The target is a bacterial addiction module antitoxin.

Target sequence: MNGRYRVELAESARRDLKKVSPQVKEEILAAIEELADGPRPVGCRKVRGADAYRIRVGAYRVIYQVFDVRLVVMVVRVGHRREVYRGFG

Starting minibinder sequence: DEFDKLVDYMWDLVDKQEKAADNGDFKTFEKNLKKLGKALVKLIRKFGKRGRNYVHYFADDVGDDFEDRFKKRAGGAYKAMKKLLSQEWDAVQ

In silico complex, binder last:
């Protein structure tokens, strides 16, 4: 069993979070922090073609990468379900 | 952008389907499912790999949300959605 992961926010995710209301932001950040104890929680899904995972927080999605050797979770995008996948190629 | 407008329309249809399912209005649900199917075909055929990839992200997300939100009640609707996406994917191969 891996130890506790360090959770980091990429600059893109930091910019994304600035667009979210304070109340929703608190919920999202709490869910992100829980990834430190288990980066593949029940309900997560691997995102095709992005080498990343996704969790759902209400209508919002958190897209993150997991580096098991370094014990790092890198949050790369945060966004509403309507918007978050539009940049994926 | 035409891609973005089509995607917005698809999510509007999903919102209507969620409301219809909450109210037990399966006629409205099926009507919007048929419209969604036409939009998915357009995404797949008009926007190449970008459209085909988006359909996968969309189907996974909507399927997960319907499963969580509606559980057994959404089972038939969820199965119909997956079948529609599979048929349209096969049609463009």
């Amino acid at each position: 069993m891996n130890g506790r992961y360090r959770v980091e926010l990429a600059e893109s995710a930091r910019r994304d979070l600035k667009k979210v209301s304070p109340q929703v932001k608190e919920e999202i950040l709490a869910a992100i922090e829980e990834l430190a104890d288990g980066p593949r929680p029940v309900g997560c899904r691997k995102v095709r073609g992005a080498d990343a995972y996704r969790i759902r927080v209400g209508a919002y999605r958190v897209i993150y990468q997991v580096f098991d050797v370094r014990l790092v979770v890198m949050v790369v995008r945060v966004g509403h379900r309507r918007e978050v996948y539009r940049g994926f190629g | 952008d035409e891609f973005d407008k089509l995607v917005d329309y698809m999510w509007d249809l999903v919102d209507k389907q969620e409301k219809a399912a909450d109210n037990g209005d399966f006629k409205t649900f099926e009507k919007n499912l048929k419209k969604l199917g036409k939009a998915l075909v357009k995404l797949i055929r008009k926007f190449g790999k970008r459209g085909r990839n988006y359909v996968h992200y969309f189907a996974d997300d909507v399927g997960d949300d319907f499963e969580d939100r509606f559980k057994k009640r959404a089972g038939g609707a969820y199965k119909a959605m997956k079948k529609l996406l599979s048929q349209e994917w096969d049609a463009v191969q």

Nothing here has been measured; the structures and outcomes all come from computational prediction.

## Round 1: V7E

In the starting design, the first reference, V7 on binder helix 1 rests against target R86. After V7E, the binder shows a large loss in predicted affinity. The glutamate still lies against R86 and adds a salt bridge, but binder Y54 loses its contact with that arginine. The charge pair apparently cannot make up for disturbed nonpolar packing.

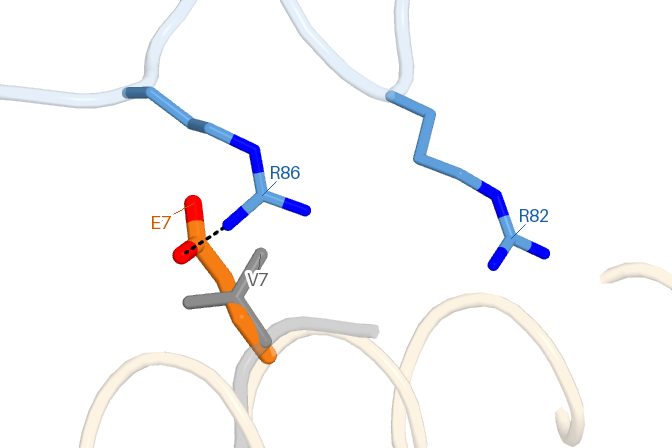
V7E near target R82 and R86, with the old side chain gray, the new one orange and target residues blue. In every panel, a dashed line is a polar contact in that particular model; the text goes by what most predictions agree on, which may be fewer bonds.

## Round 2: D12L

Binder D12, on helix 1, forms a salt bridge with target R82. The D12L substitution reduces modelled affinity for the target. Leucine only grazes R82, and elsewhere binder D60 parts from target R45. The likeliest cost is the loss of a negative partner for R82.

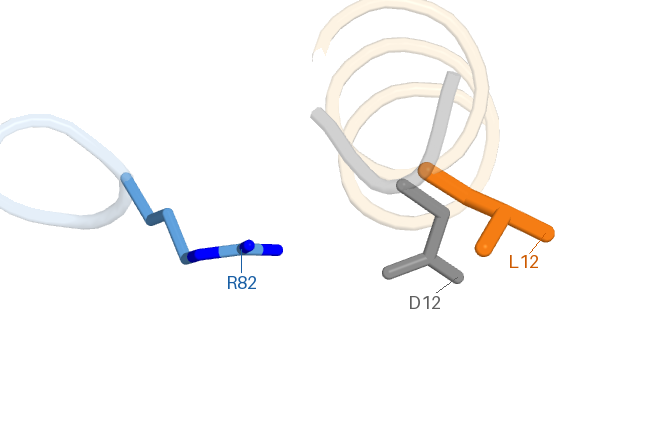
D12L beside target R82.

## Round 3: V7Q

This change puts a neutral amide in place of the valine that meets target R86. V7Q yields a binder expected to grip the target far less firmly than the reference. Glutamine hydrogen-bonds to R86 and binder R50 reaches target G89, but binder Y54 again separates from R86. Since charged and neutral replacements fare alike, the position seems to need a compact, nonpolar side chain.

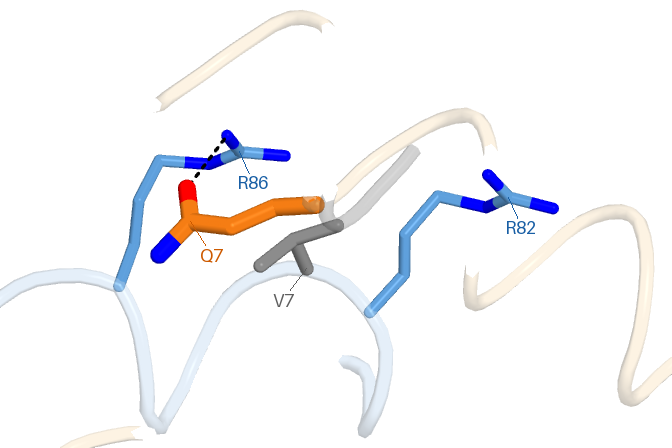
V7Q with target R82 and R86.

## Round 4: D61W

On binder helix 3, D61 nestles against target R61 and Y85, with a salt bridge to the arginine and a hydrogen bond to the tyrosine. D61W is predicted to impair binding severely. The variant cannot be placed reliably, so its contacts are unknown. Plausibly, the bulky indole fits poorly where a small carboxylate satisfies both partners.

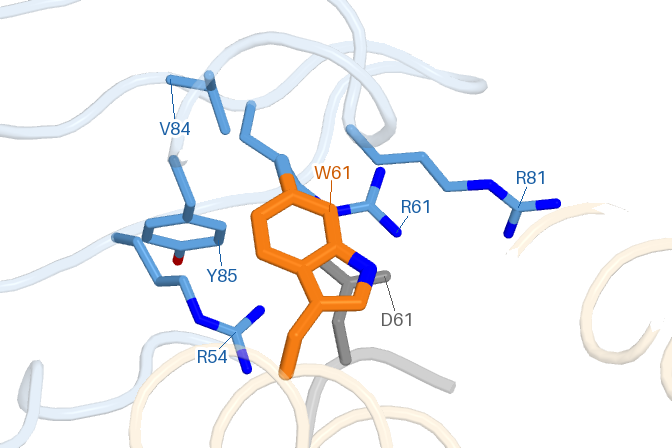
D61W among target R54, R61, R81, V84 and Y85.

## Round 5: Y54L

The ring of binder Y54, on helix 3, lies against target Y85 and R86. After Y54L, computed affinity falls far below that of the reference. Leucine touches Y85 but not R86. Binder D61 gains a backbone hydrogen bond to target R56, while binder D60 and D64 lose their salt bridges to target R45 and R54, respectively. A branched aliphatic group probably cannot span this surface as a flat ring does.

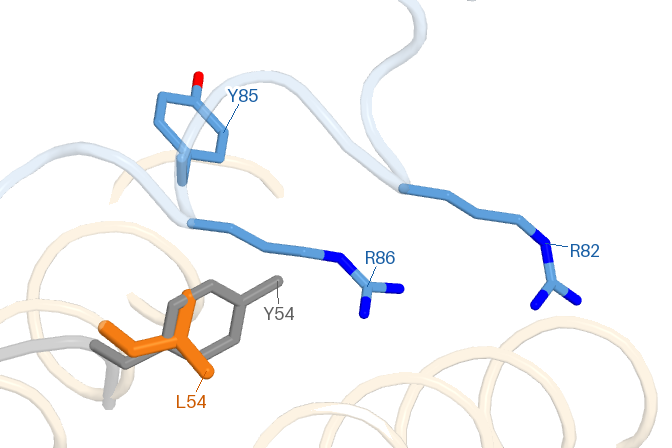
Y54L near target R82, Y85 and R86.

## Round 6: Y57N

Binder Y57, on helix 3, contacts target V47, R48, Y85 and F88 and hydrogen-bonds to the R48 backbone. The Y57N substitution enhances predicted affinity, and this variant becomes the reference.

Asparagine gives up F88 but preserves the other contacts, including the hydrogen bond, and binder N53 settles against target R48. Binder D15 loses its salt bridge to target R81, and binder D64 its backbone hydrogen bond to target R56. The smaller residue may let the helix sit more comfortably against the target loop while doing the same polar job.

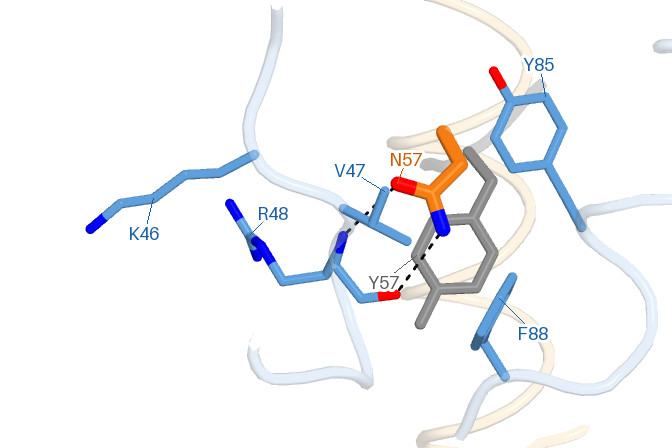
Y57N among target K46, V47, R48, Y85 and F88.

## Round 7: Y54H

Histidine now replaces the binder tyrosine that spans target Y85 and R86. Y54H yields a binder modelled to hold the target about as firmly as the reference, which keeps its tyrosine. Histidine retains both contacts, although binder R69 comes near the like charge of target R81. Set beside the leucine result, this suggests that a flat aromatic ring matters more than hydrophobicity alone.

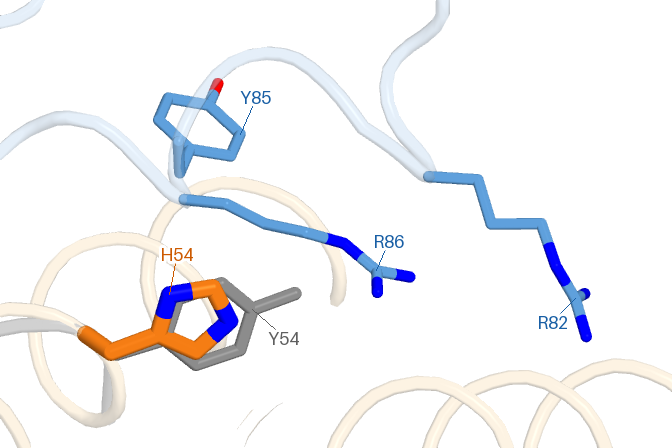
Y54H near target R82, Y85 and R86.

## Round 8: D65T

Binder D65, on helix 3, forms salt bridges with target R56, R61 and R81. D65T makes little difference to predicted binding and is not retained. Threonine only brushes these arginines. The bridges may be dispensable because other binder acids, D68, D61 and E18, serve the same partners.

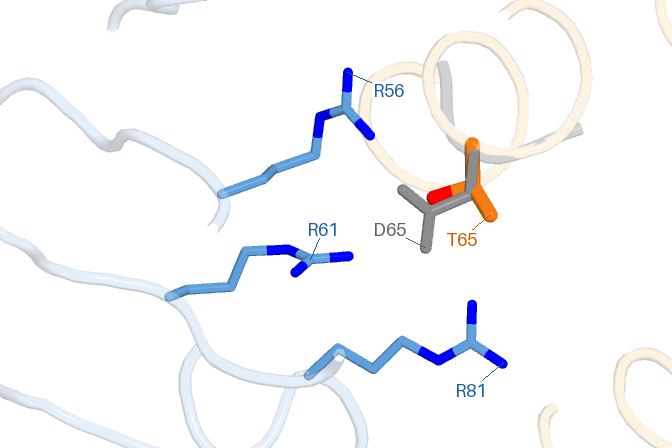
D65T facing target R56, R61 and R81.

## Round 9: D65R

This change reverses the charge of the aspartate paired with target R56, R61 and R81. After D65R, the binder is expected to lose affinity relative to the reference. The new arginine sits close to target R81. Binder D15 regains its bridge to R81, but binder D60 and D64 lose contact with target R45 and R56, respectively. Given that threonine is tolerated, repulsion or added bulk is a likelier cause than the missing acid.

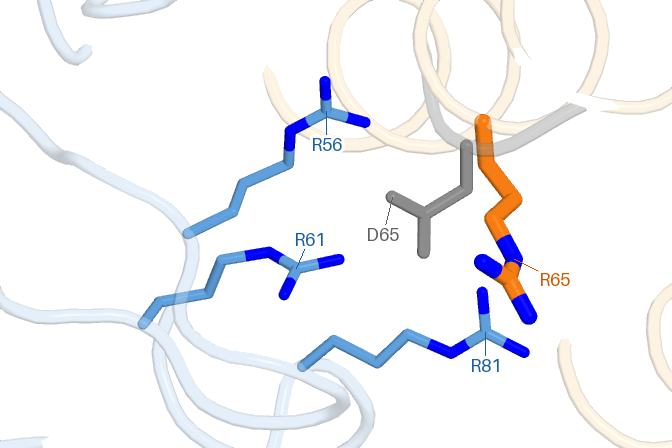
D65R facing target R56, R61 and R81.

## Round 10: D60S

Binder D60, on helix 3, leans on target R45 and pairs with its charge. The D60S substitution is roughly neutral for computed affinity, so the reference stands. Serine makes only glancing contact with target R45 and R54, and binder H56 loses its hydrogen bond to target R48. The salt bridge seems to add little, perhaps because binder D64 also engages R45.

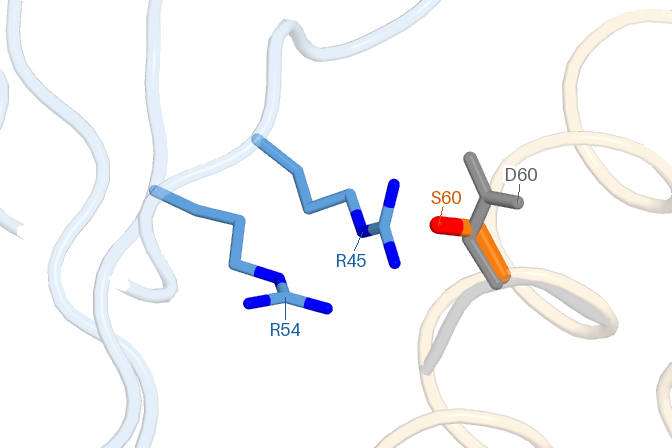
D60S beside target R45 and R54.

## Round 11: D60Q

The same aspartate, partner to target R45, becomes a longer, uncharged residue. D60Q yields a binder whose predicted grip is about that of the reference, and aspartate stays. Glutamine lies along R45 and hydrogen-bonds to the backbone of target K46. The position appears to accept varied polar side chains, and a new hydrogen bond need not bring a net gain.

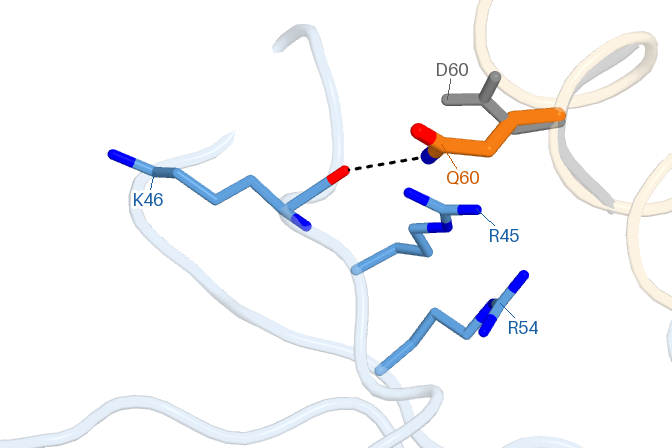
D60Q with target R45, K46 and R54.

## Round 12: D15E

In the reference, D15 on binder helix 1 forms a salt bridge with target R82. D15E is predicted to improve binding and is carried forward. Glutamate makes the same bridge, so the contacts alone do not explain the gain. Its extra methylene may let the charges meet with less strain.

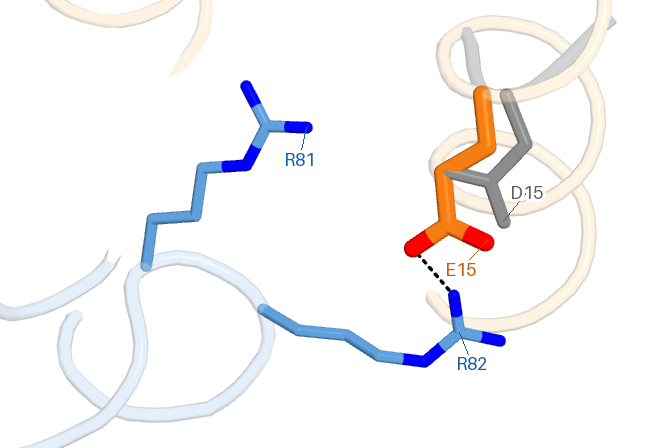
D15E near target R81 and R82.

## Round 13: W11Q

Binder W11, on helix 1, lies against target R81 and R82. After W11Q, modelled affinity drops steeply from that of the reference. Glutamine keeps only the R82 contact, and the hydrogen bond from binder H56 to target R48 disappears. An indole offers arginines a broad face for packing and cation–π attraction, which a small amide probably cannot replace.

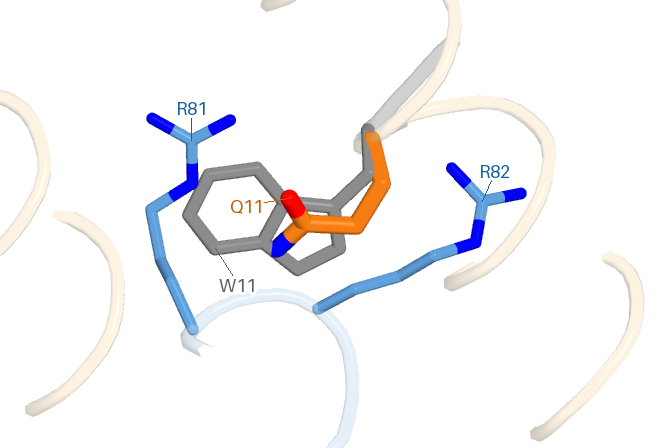
W11Q beside target R81 and R82.

## Round 14: D68Y

Binder D68, on helix 3, makes a salt bridge to target R56. The D68Y substitution lowers predicted affinity. Tyrosine finds no lasting partner on the target, and binder D64 no longer rests against R56. The acid may help hold that arginine in place along the helix.

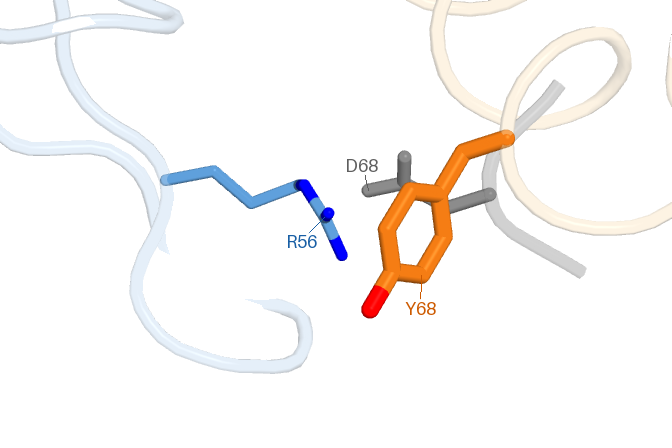
D68Y near target R56.

## Round 15: G75P

G75, in binder helix 4, has no persistent contact with the target. G75P yields a binder computed to grip more firmly, and it becomes the reference. Proline also stays clear of the target, but D90, in a binder loop, gains a salt bridge to target R48. Proline restricts the backbone and might thereby position the downstream chain, though any such explanation is indirect.

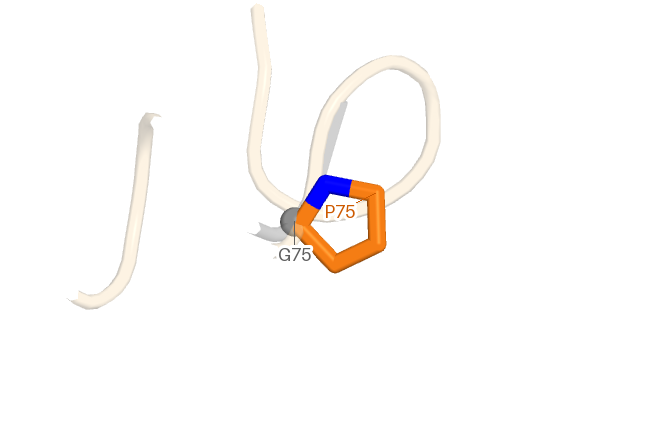
G75P, with no target residue close enough to be drawn.

## Round 16: D61L

Binder D61 still pairs with target R61 while touching and hydrogen-bonding to target Y85. D61L is expected to weaken binding greatly, and the reference is unchanged.

Leucine fits against target R61, R81 and Y85 but makes neither polar interaction. Binder D8 gains a salt bridge to target R82, while binder N57, D64 and D90 lose contacts with target V47, R56 and R48, respectively. Together with D61W, this suggests that nonpolar contact cannot stand in for the carboxylate.

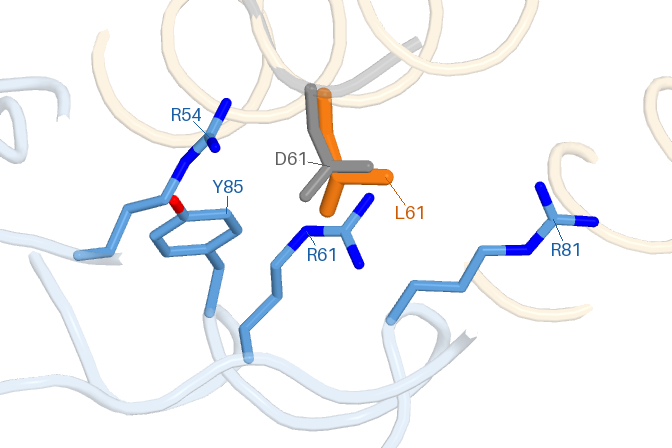
D61L among target R54, R61, R81 and Y85.

## What the target asks of a binder

The best design is Y57N+D15E+G75P, whose predicted binding is far better than that of the start.

Final sequence: DEFDKLVDYMWDLVEKQEKAADNGDFKTFEKNLKKLGKALVKLIRKFGKRGRNYVHNFADDVGDDFEDRFKKRAPGAYKAMKKLLSQEWDAVQ

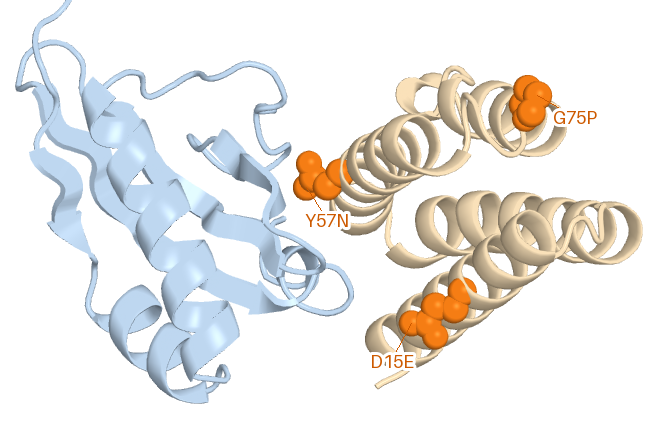
The final complex, with the target pale blue, the binder pale orange and the side chains of Y57N+D15E+G75P as orange spheres.

The predictions favor an acidic face on binder helices 1 and 3 to meet this arginine-rich surface, but the acids are not equally important. Of those tested, D61 appears most critical, linking target R61 and Y85. Acids are also preferred at binder positions 12 and 68, opposite target R82 and R56, and glutamate does better than aspartate at 15. Positions 60 and 65 tolerate neutral polar residues.

Shape matters alongside charge. The favored binder has a compact valine at 7 against target R86, tryptophan at 11 against target R81 and R82, and an aromatic ring at 54 across target Y85 and R86. At 57, asparagine reaches the target R48 backbone and is preferred to tyrosine. Proline at 75 helps without touching the target.

The predictions argue against longer polar residues at 7, loss of the ring at 11 or 54, arginine at 65, and bulky, largely nonpolar replacements for the acids at 12, 61 and 68.